Client: What is the target, and where does the binder sit?

Consultant: It is the endoribonuclease YbeY from Clostridia. The site spans helices, strands and loops, mixing hydrophobic side chains with acidic ones and several histidines.

Client: The target sequence is: MIEIDNRQNKIDFTEEMKKLISKAVEGTIKYENFNKPYELSIIITDNNEIKEINKQFRGIDKETDVLSFPMLDFDDGYYEDGEIEVDIEDINPESGAVVLGDMIISLEKAKEQSVEYGHSFERELAFLVVHSMLHLLGYDHEEENDRIIMRQKEEEILNNIGLAR

The starting 75-residue minibinder is: SDDDELEAAIEKRLAGFRSLLLKMAEKRLERRRARGDTSESDAVVMARSIARIDKQLAKLRREMEANGMNLNGLR

Backbone model:
Amino acid sequence: MIEIDNRQNKIDFTEEMKKLISKAVEGTIKYENFNKPYELSIIITDNNEIKEINKQFRGIDKETDVLSFPMLDFDDGYYEDGEIEVDIEDINPESGAVVLGDMIISLEKAKEQSVEYGHSFERELAFLVVHSMLHLLGYDHEEENDRIIMRQKEEEILNNIGLAR
Amino acid sequence: SDDDELEAAIEKRLAGFRSLLLKMAEKRLERRRARGDTSESDAVVMARSIARIDKQLAKLRREMEANGMNLNGLR
């Protein structure tokens, strides 16, 4: 189950955008062979609110495009293709779904970055969702090799869902 | 004193993060009610959400202690 909470009014948040976000989530799940029921929540916000959250969360008084709050604990630092161990406390007992965590996306920043990078708004929004999904599945980009792995997965997932460069 | 200042800074950030995660949990509970899901009481659902929040906060504390308040890897 993908719960989407739109908390901003700067950009019209359409049903097409909700479908795009779901497609990006499902595309990442499929790409990573995550074969369990899952749930997550997504907050859609603006630059002002995400700046406040980024200050509280990371101590950085600046806007950002996305923040990720993984629930799963991967001691090795990212999800390996195949199987993961899921603690019973990470499973919603009502649904049997694995709780992946939360993501927060500034729709304003997605729009700004799409213009800056010369991408469609749809591609930029889907990219941020895929990027955050990989974080929820245990990938990071603190080291250069990890960044290369994440970039490769992001591009392949976007290609698979019809948002190739 | 420097250790006390770092501990106080970590506690302040965790409190802010807890407030955010609680608001998100309350919103999820509201959506659950709107769907008509009554298989468990609101109190049980919220208690489980709080336990998950505490787990997330413990993870964040470990990361801030290890990296000197740096959480850049979660962007």
């Amino acid at each position: 189950m993908i719960e989407i909470d739109n908390r901003q009014n700067k950009i019209d948040f359409t049903e097409e955008m909700k479908k795009l976000i779901s497609k990006a989530v499902e595309g990442t799940i499929k790409y990573e062979n995550f074969n369990k029921p899952y749930e997550l929540s997504i907050i859609i916000t603006d630059n002002n609110e995400i700046k406040e959250i980024n200050k509280q969360f990371r101590g950085i008084d600046k806007e950002t495009d996305v923040l990720s709050f993984p629930m799963l604990d991967f001691d090795d630092g990212y999800y390996e293709d195949g199987e993961i161990e899921v603690d019973i406390e990470d499973i919603n007992p009502e649904s049997g779904a694995v709780v992946l965590g939360d993501m927060i996306i500034s729709l304003e920043k997605a729009k700004e970055q799409s213009v800056e990078y010369g991408h469609s708004f749809e591609r930029e929004l889907a990219f941020l969702v895929v990027h955050s999904m990989l974080h929820l599945l245990g990938y990071d980009h603190e080291e250069e090799n990890d960044r290369i792995i994440m970039r490769q997965k992001e591009e392949e997932i976007l290609n698979n869902i019809g948002l190739a460069r | 004193s420097d250790d006390d200042e770092l501990e106080a800074a970590i506690e302040k950030r965790l409190a802010g993060f807890r407030s955010l995660l609680l608001k998100m949990a309350e919103k999820r509970l509201e959506r659950r009610r709107a769907r008509g899901d009554t298989s468990e009481s609101d109190a049980v659902v919220m208690a489980r959400s709080i336990a998950r929040i505490d787990k997330q906060l413990a993870k964040l504390r470990r990361e801030m202690e290890a990296n000197g308040m740096n959480l850049n890897g979660l962007r």

Consultant: The structures and binding effects here may be plausible, but all are computed rather than measured. Each round is compared with the template, the best design so far, which only an improvement replaces.

Client: Sort the binder substitutions L to K at position 60 plus M to V at position 69: stronger binder, weaker binder, or no change?

Consultant: A weaker binder is predicted, with no reliable placement. Binder L60, in helix 2, rests against target F57, while loop residue M69 has no consistent partner. Putting a charge beside that ring may be costly, but the two substitutions cannot be separated.

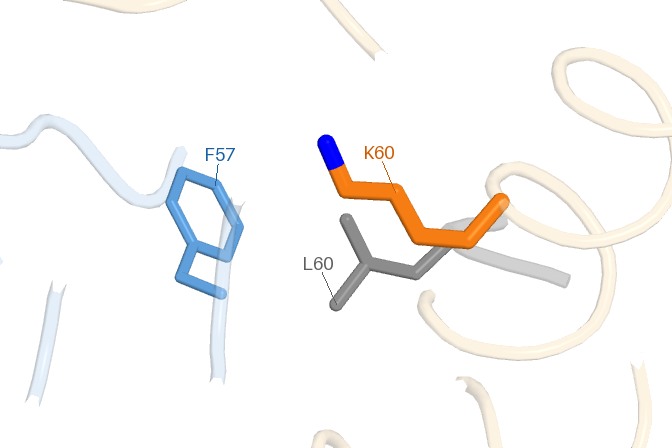
L to K at position 60 near target F57, with the old side chain gray, the new one orange and target residues blue. Only one of the repeated predictions is pictured each time, with dashes for its possible hydrogen bonds; the text follows the consensus of the predictions, so the two can differ.

Client: What's the binding outcome of L to Q at position 71?

Consultant: No meaningful shift is predicted. This loop leucine grazes target F57 and R58, and glutamine grazes only R58. Contacts elsewhere rearrange, but so peripheral a position apparently tolerates a polar group.

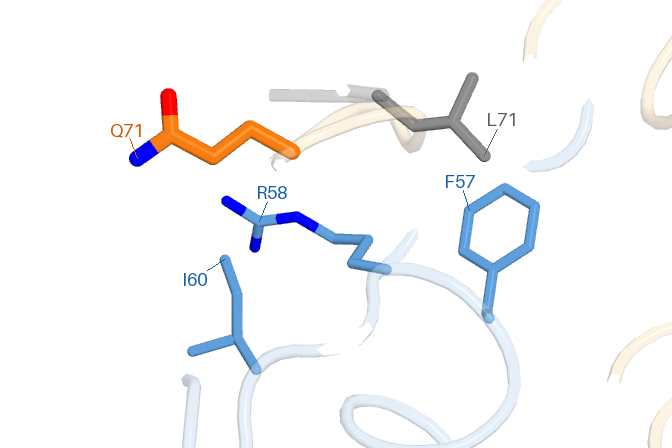
L to Q at position 71, with target F57, R58 and I60.

Client: Does K to H at position 55 make the association less stable?

Consultant: Yes, in the prediction, and the binder's placement becomes uncertain. The helix 2 lysine forms salt bridges with target D87 and D90. Histidine, shorter and mostly neutral, probably cannot replace them.

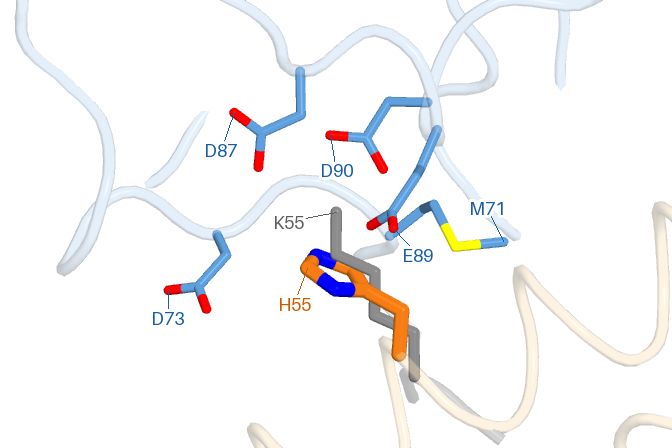
K to H at position 55, with target D87 and D90.

Client: How would you characterise the impact of R to P at position 52 on the bound state?

Consultant: The modelled bound state is destabilised, with no convincing arrangement. Arginine lies against target M71 and hydrogen-bonds to the I91 backbone. Proline lacks that reach and may also disrupt helix 2.

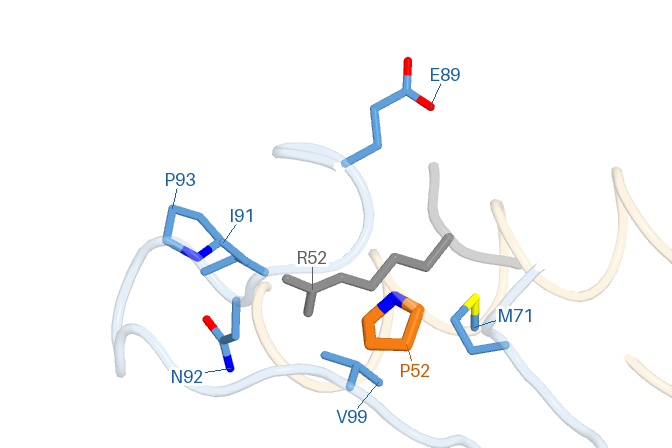
R to P at position 52, with target M71 and I91.

Client: Is Q to L at position 56 stronger, weaker, or no change?

Consultant: No change is expected. In helix 2, glutamine hydrogen-bonds to the backbone of target F69 and touches M71. Leucine packs against both, perhaps offsetting the lost bond with hydrophobic contact.

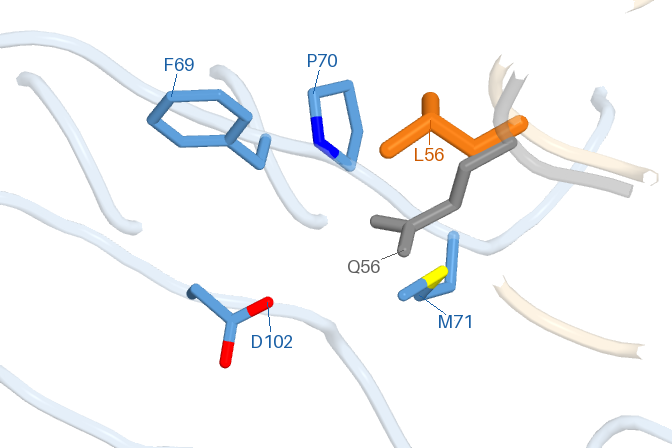
Q to L at position 56, with target F69 and M71.

Client: What comes of K to R at position 27 with G to Q at position 73?

Consultant: A predicted improvement, so both enter the template. In helix 1, lysine only brushes target D5, whereas arginine forms a salt bridge with it, despite lying against the target's positive R7. The loop glutamine keeps glycine's backbone bond to target H135 and adds contact with E142. Either substitution could be responsible.

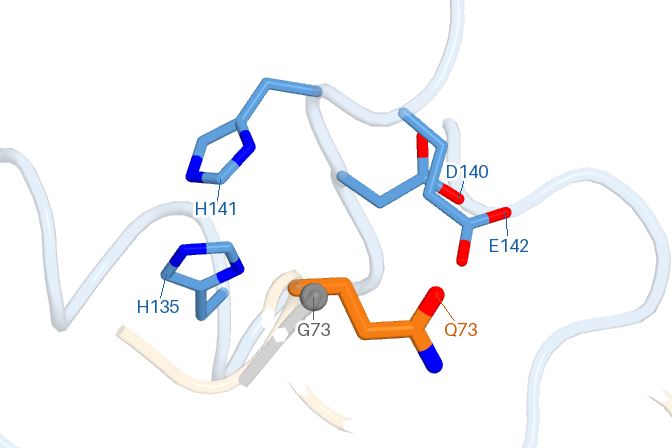
G to Q at position 73, with target H135 and E142.

Client: Does F to I at position 17 loosen the association?

Consultant: No, it is predicted to become far more stable, and isoleucine is kept. Both side chains meet target F57 from helix 1, and binder L60 now regains contact with that ring. The smaller residue may let the helices settle around it, though the contacts hardly explain so large a gain.

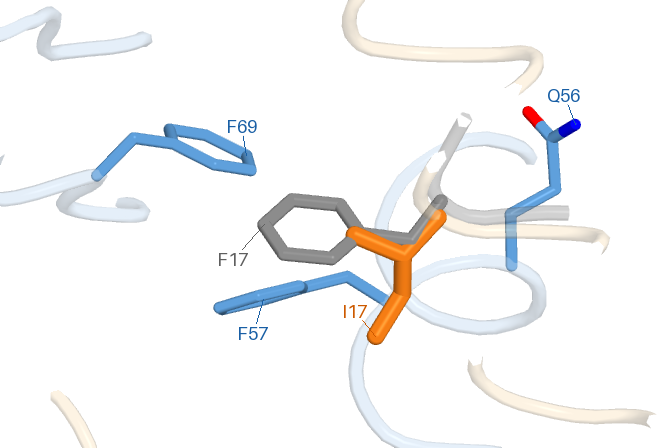
F to I at position 17, with target F57 and F69.

Client: How does L to F at position 60 affect the bound state?

Consultant: The computed bound state is stabilised, making this the template. Phenylalanine sits against target F57 as leucine does, and its broader aromatic surface plausibly suits that ring better.

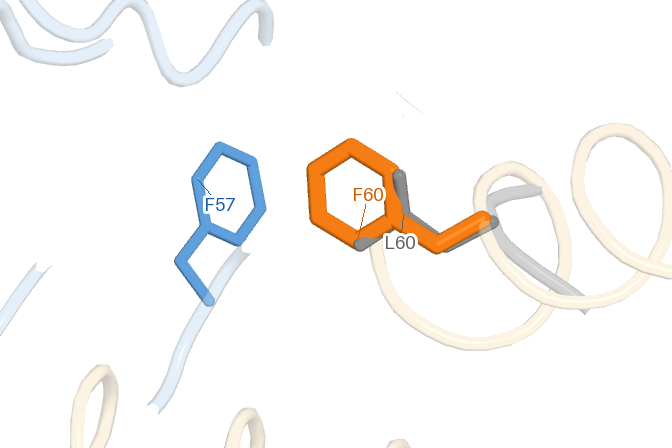
L to F at position 60, with target F57.

Client: Sort R to S at position 13: stronger, weaker, or no change?

Consultant: A far weaker binder is predicted. The helix 1 arginine hydrogen-bonds to the backbone of target R58, while serine bonds to that of F57. Despite new contacts elsewhere, binder G16 and R31 lose hydrogen bonds to target Q56 and I4 respectively, suggesting that the helix shifts unfavorably.

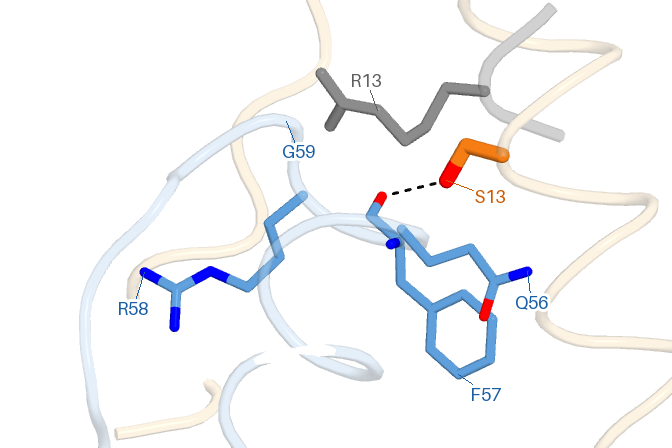
R to S at position 13, with target F57 and R58.

Client: What's the outcome of I to Y at position 17 plus K to G at position 55?

Consultant: A large reduction in predicted binding, with no dependable pose. Tyrosine may crowd target F57 where isoleucine fits, while glycine cannot bridge to target D87 and D90 and may loosen helix 2. This round cannot apportion the blame.

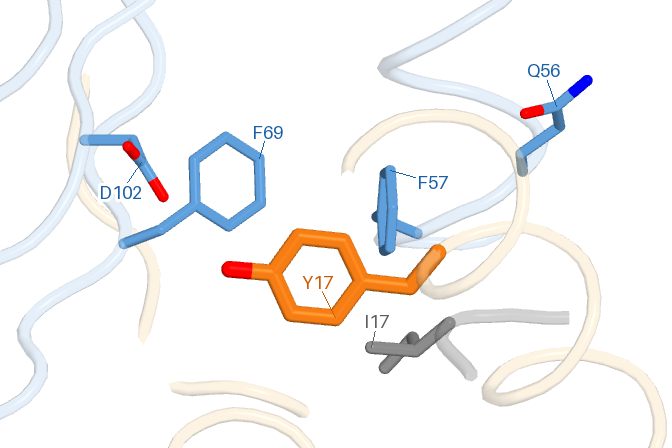
I to Y at position 17, with target F57 and F69.

Client: Does R to L at position 31 make the association less stable?

Consultant: No, the modelled association becomes more stable, and leucine joins the template. Arginine forms salt bridges with target E3 and D5 and bonds to the I4 backbone. Leucine simply lies against E3 and D5, while binder R35 regains target M1. Exposed salt bridges may be worth less here than packing from a less flexible side chain.

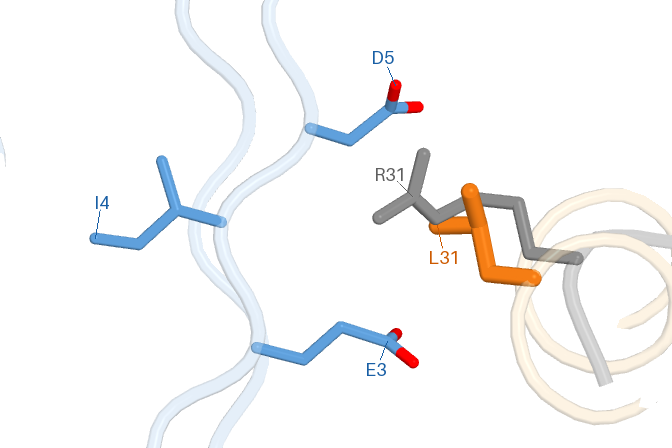
R to L at position 31, with target E3, I4 and D5.

Client: What does R to K at position 75 do to the bound state?

Consultant: It is essentially unaltered in the prediction, so arginine stays. Either terminal residue touches target R58, pairs with D65, and bonds through its backbone to H131, H135 and H141. Either positive side chain seems sufficient.

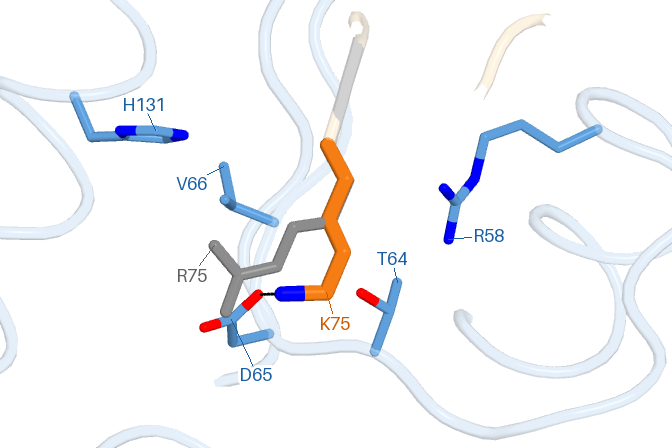
R to K at position 75, with target R58, D65 and H131.

Client: Where does L to F at position 74 fall: stronger, weaker, or no change?

Consultant: Stronger, as computed, and it is carried forward. Both loop residues nestle against target F57 and P70 and share a backbone hydrogen bond with S68. The larger ring may seat the binder better, since binder F60 gains target F69, and binder K59 gains a bond to the target's L72 backbone and a salt bridge with D73.

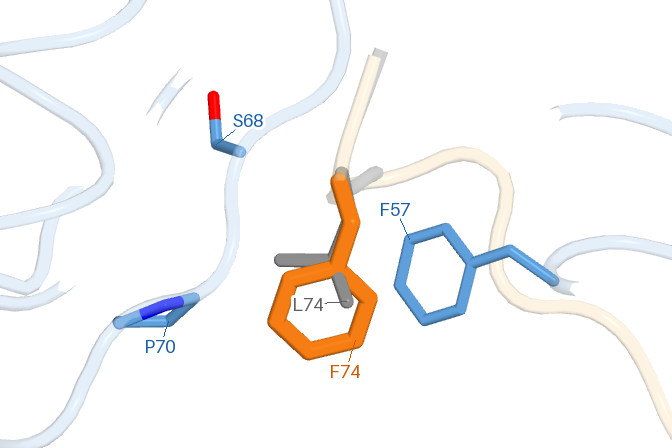
L to F at position 74, with target F57, S68 and P70.

Client: What's the binding outcome of R to L at position 32?

Consultant: No meaningful shift is expected. Leucine finds no lasting partner, and target E94 loses its salt bridges to binder R32 and R48. New hydrogen bonds to E94 from binder T38 and the S39 backbone may compensate.

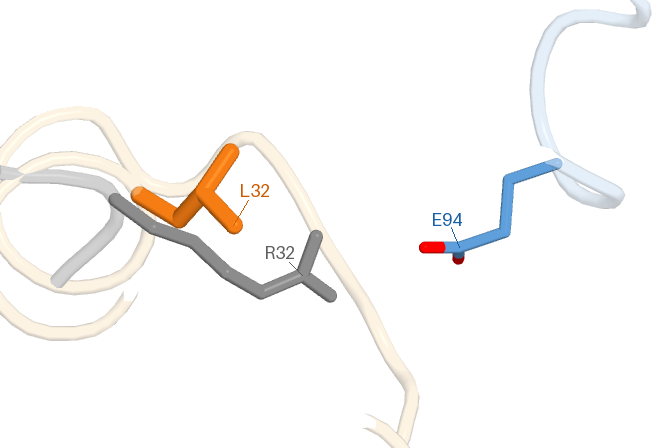
R to L at position 32, with target E94.

Client: Does R to F at position 52 destabilise the association?

Consultant: No, predicted stability is about the same. Phenylalanine gives up hydrogen bonds to the target backbone at E89 and I91 but lies against M71, D90 and V99. Arginine thus seems replaceable, hinting that proline's problem is helix distortion or lost packing.

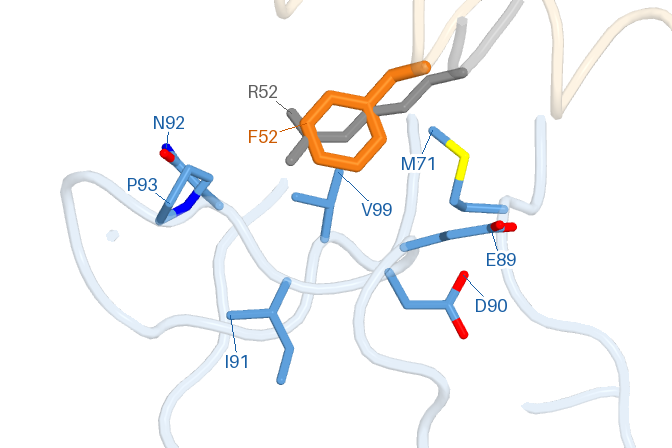
R to F at position 52, with target M71, D90 and V99.

Client: How would you characterise the impact of Q to W at position 56?

Consultant: The modelled bound state is greatly destabilised. Tryptophan keeps contact with target M71 and a bond to the P70 backbone, and reaches F57, but loses the F69 backbone bond. Binder R52, K59 and F60 also lose their respective contacts with target M71, L72 and F69. Since leucine is tolerated without the F69 bond in an earlier template, bulk is the likelier cause.

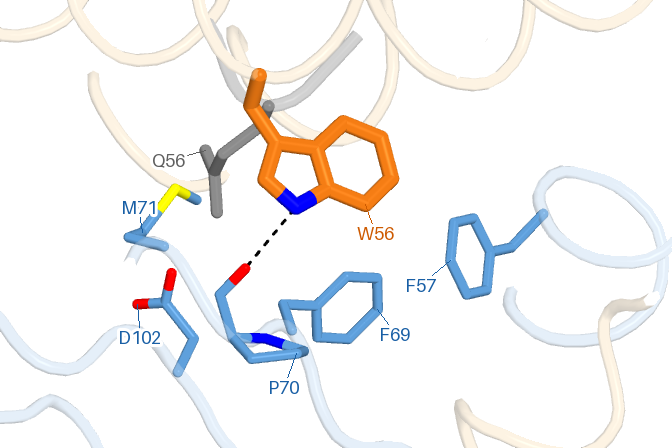
Q to W at position 56, with target F57, F69, P70 and M71.

Client: Which design is best overall?

Consultant: The template carrying I17, R27, L31, F60, Q73 and F74, predicted to bind far better than the start: SDDDELEAAIEKRLAGIRSLLLKMAERRLELRRARGDTSESDAVVMARSIARIDKQLAKFRREMEANGMNLNQFR

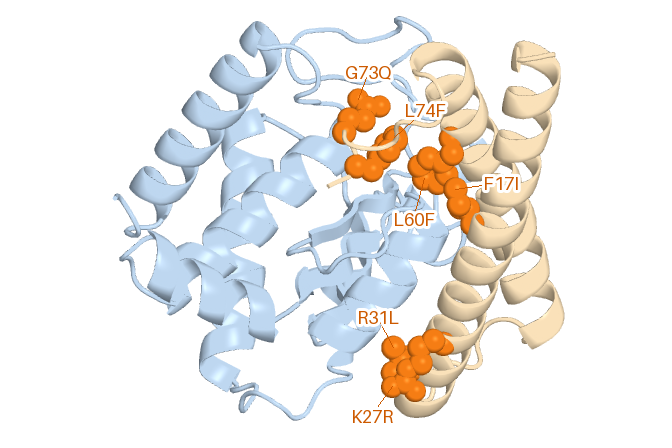
The final complex, with the target pale blue, the binder pale orange and side chains that differ from the start as orange spheres.

Client: So what does this target want from a binder?

Consultant: The predictions favor a fitted hydrophobic cluster around target F57, with isoleucine at binder position 17 and phenylalanines at 60 and 74, while binder L20, L21 and M24 cover target F69. Around it, they favor leucine at 31, arginine at 13 reaching the target backbone, and lysine at 55 facing the acidic loop. Binder R27 and Q73 are supported only as a pair. The binder's tail meets the target histidines through its backbone, with either arginine or lysine at 75.

They argue against serine at 13, proline at 52, histidine at 55 and tryptophan at 56. Lysine at 60, tyrosine at 17 and glycine at 55 are suspect too, though each appears only alongside another substitution.